# Fitting a nanobody to a sigma factor region 4 domain

The surface covered by this nanobody is largely helical: a strip of leucine, methionine and phenylalanine side chains bordered by polar and charged ones. It belongs to an RNA polymerase sigma factor 70 region 4 type 2 domain-containing protein from Novosphingobium. Every structure and binding effect described here is computed rather than measured.

Target sequence: MSRQPSRRALLRAERRGLSRMTPFQREVFLTLRIETVSYAELARHHGVGVGEIETAFTQALLILMRCVREREPWWRRLWPW

Starting nanobody: QVQLQESGGGLVQAGGSLRLSCAGSGRLSSFPFIAWFRQAPGKEREFVSSILRKGKSTVYRDSVKGRFTIARDNAANAVYLQMNSLKPEDTAVYYCAAVDQSLMRFYWGQGTQVTVSS

Numbering is sequential along each chain, with no antibody scheme, and residues are the binder's unless marked as the target's. Each trial modifies the current lead, initially the starting nanobody.

## Trial 1: F33L, S50E and Y107P

Together, F33L, S50E and Y107P are predicted to be strongly unfavorable for binding. In the current lead, F33 of CDR1 lies against target T58, L61, L62 and M65, S50 grazes target T58, and Y107 rests on target Q4. The variant has no reliable docked structure. A lost aromatic ring, a buried charge or a proline-distorted CDR3 could each be responsible.

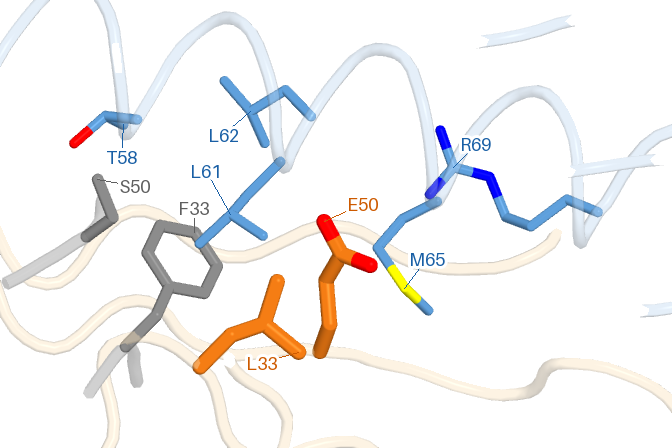
F33L and S50E near target T58, L61, L62 and M65, with old side chains gray, new ones orange and target residues blue. Here and below, any dashes link polar atoms that lie close in one sampled model; the description keeps to bonds found in a majority of the models.

## Trial 2: L52Y and L103V

In the model, L52Y with L103V appears highly detrimental to binding. L52 of CDR2 sits among target Y39, E54 and F57, while L103 of CDR3 meets target F29, R33, F57 and L61. The variant cannot be placed with confidence. Tyrosine may be too bulky for the first site, or valine too short for the second.

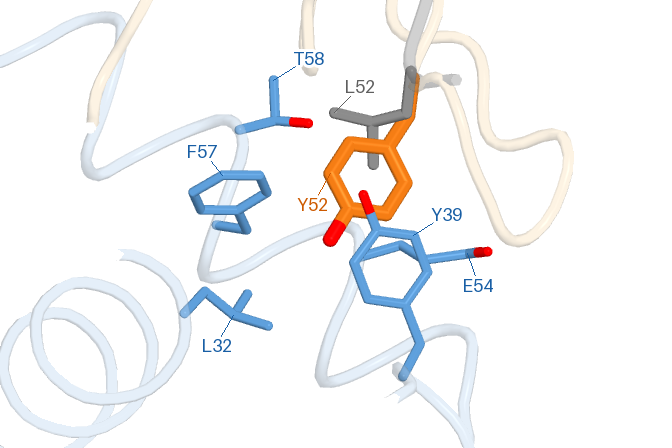
L52Y, laid onto the current lead's pose, near target Y39, E54 and F57.

## Trial 3: S57T

Consider S57T. Relative to the current lead, predicted affinity is raised. Serine at this CDR2 position only leans on target E54, whereas threonine also hydrogen-bonds to it. The branched side chain plausibly holds its hydroxyl in a better orientation. S57T is carried forward.

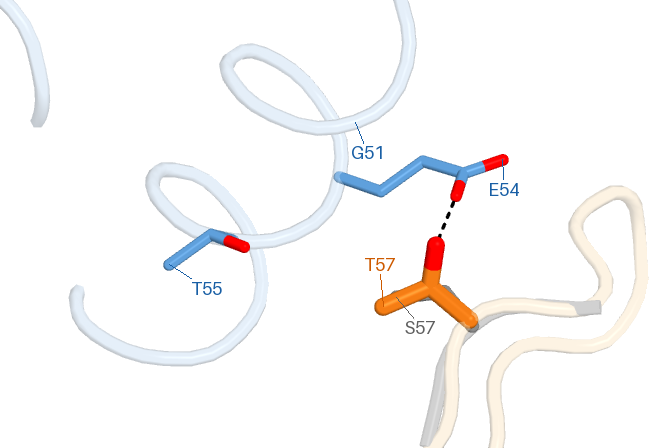
S57T beside target G51, E54 and T55.

## Trial 4: S102V and L103M

What is modeled here is S102V with L103M, and it appears to impair binding severely. In CDR3, S102 skims target R33, and L103 contacts target F29, R33 and F57. No dependable complex emerges for the variant, so the cause is uncertain, although valine could restrict the loop's shape and flexible methionine could fit less snugly.

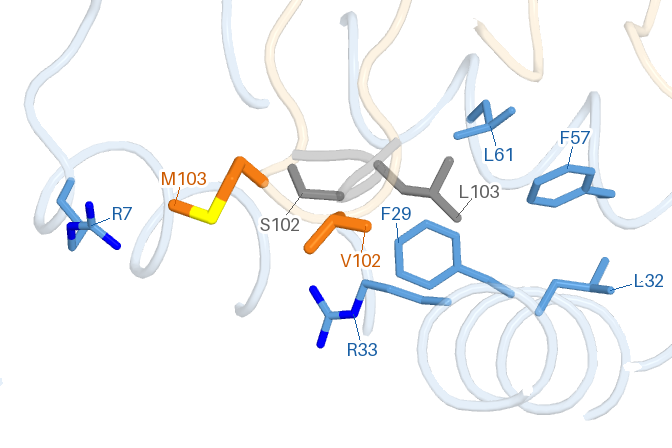
S102V and L103M, laid onto the current lead's pose, near target F29, R33 and F57.

## Trial 5: P32T, D100L and Q101V

If the binder undergoes P32T, D100L and Q101V, its complex is expected to form more readily. None of the original residues touches the target steadily. Now T32 in CDR1 hydrogen-bonds to target E35 and meets target F57, while V101 in CDR3 settles against target F29, R33 and L61. L100 makes no lasting contact.

Valine seems to take over the largely nonpolar patch from L103, which loses target F29, R33 and F57. Elsewhere, R53 gains a salt bridge to target E35, V99 reaches target M65, and M104 reaches target L64. No single mutation can be credited, and all three enter the current lead.

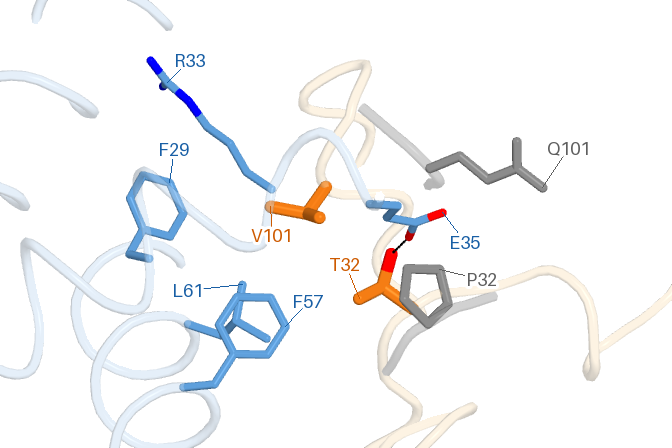
Q101V and P32T near target F29, R33, E35, F57 and L61, with the old binder laid onto the new pose.

## Trial 6: L52R and G55Y

L52R with G55Y is computed to be very unfavorable for binding. Arginine introduces charge where leucine fits against target Y39, E54 and F57. Tyrosine adds bulk where glycine just brushes target Y39 and E54. Either might disrupt CDR2, and the variant finds no convincing binding position.

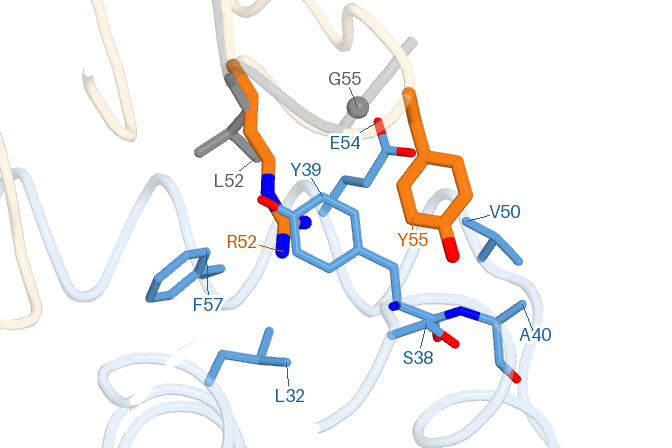
L52R and G55Y, laid onto the current lead's pose, near target Y39, E54 and F57.

## Trial 7: M104L and F106V

M104L with F106V appears roughly inconsequential for predicted binding. In CDR3, residue 104 trades target L64 for target E14. V106 loses the ring's contacts with target L10, L64, M65 and V68 but keeps the backbone hydrogen bond to target Q4. A new backbone hydrogen bond from L103 to target R7 may offset the loss. Neither mutation is kept.

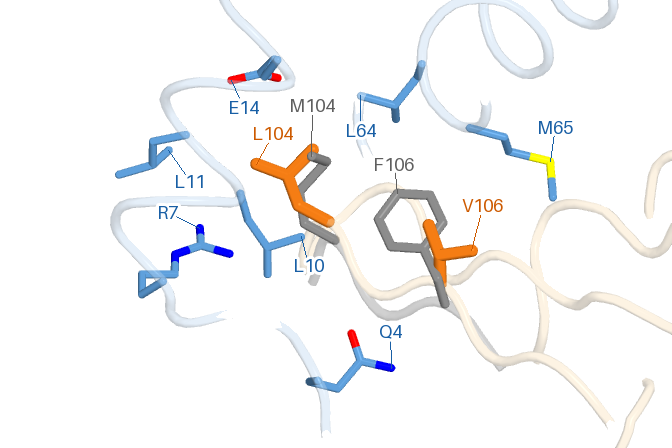
F106V and M104L near target Q4, L10, E14, L64 and M65.

## Trial 8: S30D and S50N

Consider S30D with S50N. Modeled affinity rises above that of the current lead. In CDR2, serine hardly reaches target T58, but the longer N50 hydrogen-bonds to it. R53 also gains a backbone hydrogen bond to target Y39, while K54 loses contact with that residue. Position 30 in CDR1 has no steady partner before or after, making N50 the likelier contributor, though it is not tested alone. Both mutations are carried forward.

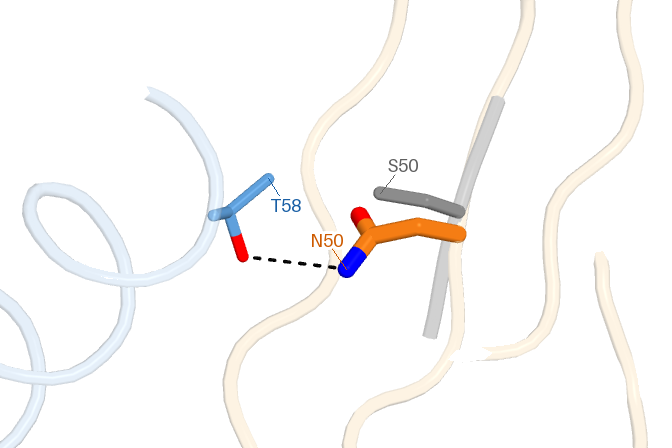
S50N beside target T58.

## Trial 9: L52H

The mutation modeled here is L52H, and it appears to impair binding greatly. Histidine retains leucine's contacts with target Y39, E54 and F57 and adds hydrogen bonds to target Y39 and T58. However, the binder shifts. Although K54 gains a salt bridge to target E35, T32 loses its hydrogen bond there, and F33 leaves target T58 and L62. The new polar contacts apparently fail to repay the disturbed fit.

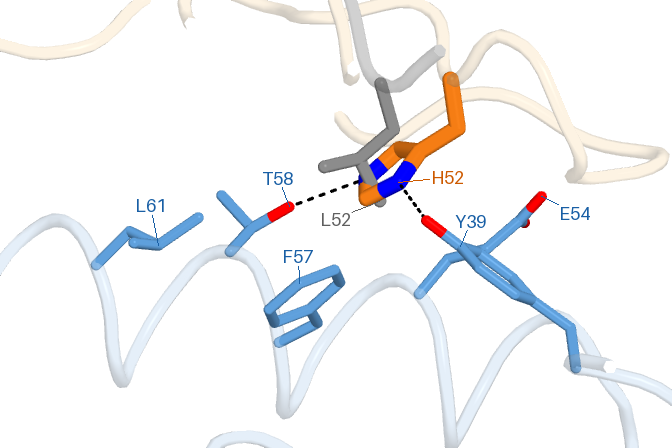
L52H among target Y39, E54, F57 and T58.

## Trial 10: L52R, G55R and V101M

If the binder undergoes L52R, G55R and V101M, the complex is predicted to form far less readily. R52 abandons leucine's site and hydrogen-bonds to the backbone of target L32, I34, E35 and V37, while R55 bonds to the backbone of target T36. M101 keeps target F29 and R33 but exchanges target L61 for F57. The binder moves, and T32 loses its hydrogen bond to target E35. The long arginines may draw it out of register.

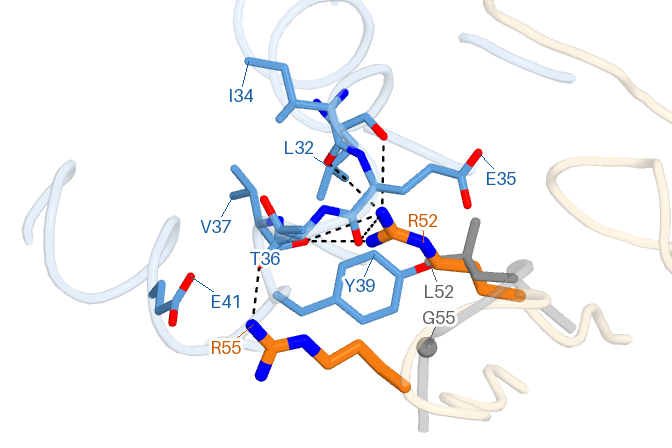
L52R and G55R near target L32, I34, E35, T36 and V37, with the old binder laid onto the new pose.

## Trial 11: F33L, N50S and T57S

The combination of F33L, N50S and T57S is unfavorable for predicted binding. L33 holds target T58 and L61 but no longer reaches target L62 or M65, which framework F37 also loses. The serines give up the hydrogen bonds to target T58 and E54. Reduced nonpolar coverage and lost polar anchors probably both contribute.

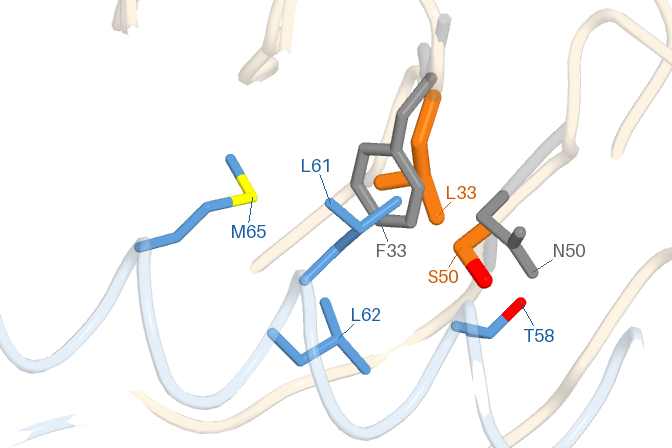
F33L and N50S near target T58, L61, L62 and M65.

## Trial 12: F33L, T57S and S102K

Together, F33L, T57S and S102K appear very detrimental to modeled binding. Of phenylalanine's partners, L33 retains only target L61. S57 still hydrogen-bonds to target E54, but its backbone bond is gone. K102, like serine, only skirts target R33. Repulsion between those positive charges is possible, but the contacts do not fully explain so large a loss.

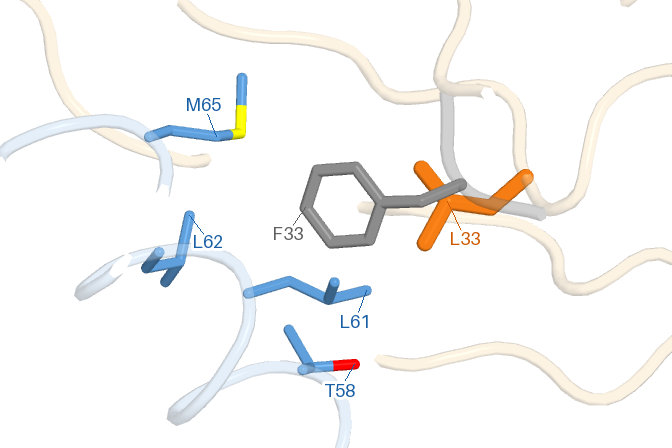
F33L near target T58, L61, L62 and M65.

## Trial 13: R105P

Consider R105P. Predicted affinity falls far below that of the current lead. R105 makes only glancing contact with target Q4, yet the variant has no trustworthy pose. Proline may distort CDR3 and displace neighboring F106, whose backbone bonds to target Q4.

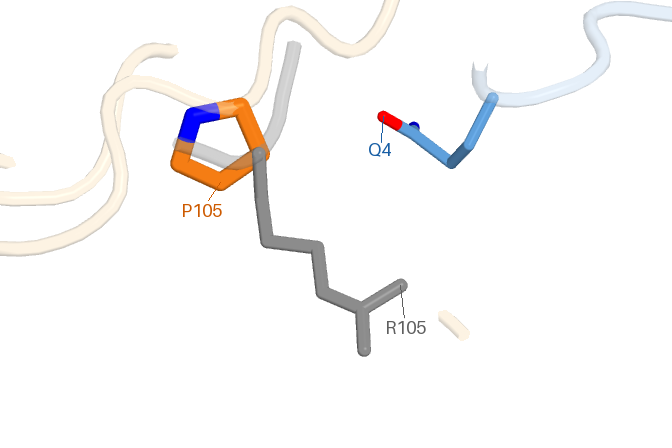
R105P, laid onto the current lead's pose, beside target Q4.

## Trial 14: L52H and T57L

Modeling L52H with T57L suggests severely impaired binding. Histidine again replaces the leucine against target Y39, E54 and F57, and L57 lacks the hydroxyl that bonds to target E54. The variant's placement is uncertain, but both CDR2 anchors are plausibly compromised.

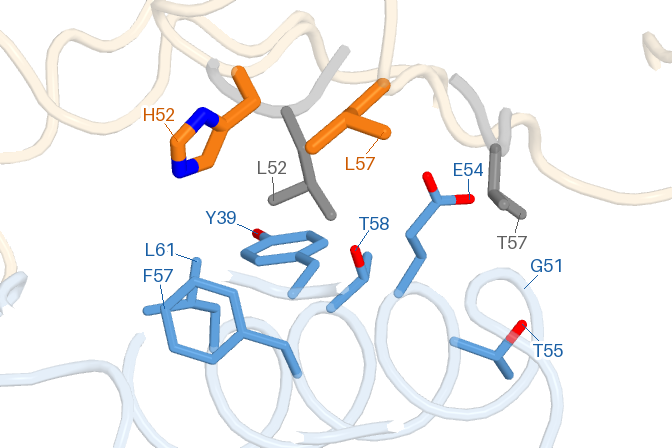
L52H and T57L near target Y39, E54, F57 and T58.

## Trial 15: T57I and F106T

With T57I and F106T, the complex is expected to form much less readily. Isoleucine preserves threonine's branching but offers target E54 no hydroxyl. T106 puts a small polar group where a ring covers target L10, L64, M65 and V68. No reliable structure results, and the two effects cannot be separated.

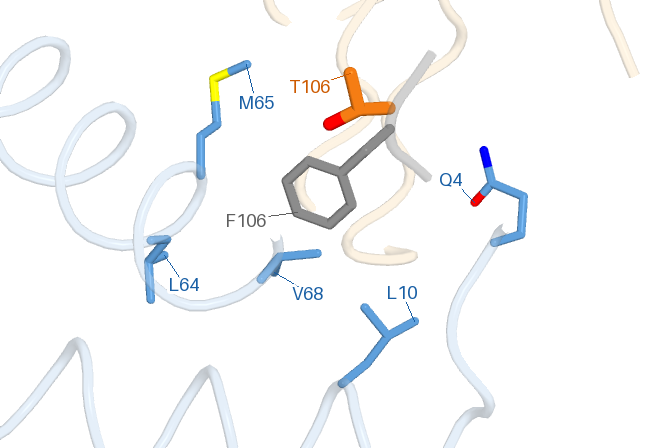
F106T near target Q4, L10, L64, M65 and V68.

## Trial 16: L52I, R53Y and R105V

L52I, R53Y and R105V are together predicted to be unfavorable for binding. I52 keeps target Y39 and E54 but misses target F57. Y53 forfeits the salt bridge to target E35 and the backbone bond to target Y39, and T32 also releases target E35. V105, like arginine, scarcely meets target Q4, so the CDR2 mutations seem the likelier cause.

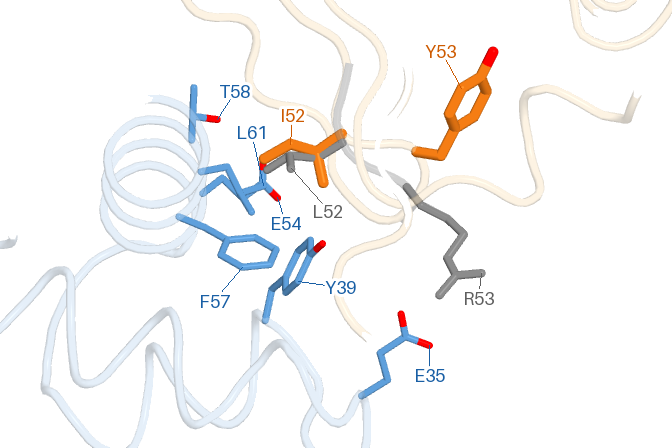
L52I and R53Y near target E35, Y39, E54 and F57.

## The resulting design

The best design, reached in trial 8, carries S30D, P32T, S50N, S57T, D100L and Q101V. It is predicted to bind far better than the starting nanobody, and its interface is modeled with confidence.

Final sequence: QVQLQESGGGLVQAGGSLRLSCAGSGRLSDFTFIAWFRQAPGKEREFVSNILRKGKTTVYRDSVKGRFTIARDNAANAVYLQMNSLKPEDTAVYYCAAVLVSLMRFYWGQGTQVTVSS

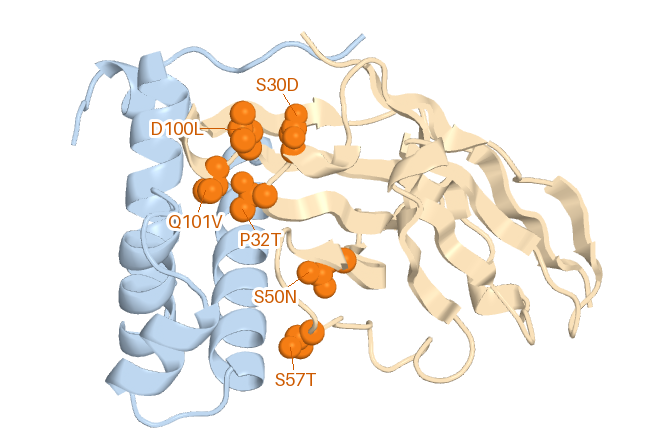
The final complex, with the target pale blue, the binder pale orange and side chains that differ from the start as orange spheres.

## What this target wants from a binder

The predictions favor a hydrophobic center: an aromatic F33 across target T58, L61, L62 and M65, leucine at 52 against target Y39, E54 and F57, and a compact V101 against target F29, R33 and L61. Framework F37, F47 and W108 extend this coverage. F106 adds to it, although valine is tolerated there alongside M104L.

Around that center, they favor matched polar groups: T57 for target E54, N50 for target T58, and T32 and R53 for target E35. Of these, only T57 is tested alone.

They disfavor histidine at 52, proline at 105, and the tested combinations that enlarge residue 52, shrink F33 or remove the hydroxyl at 57. Extra hydrogen bonds appear useful when they leave the hydrophobic center seated.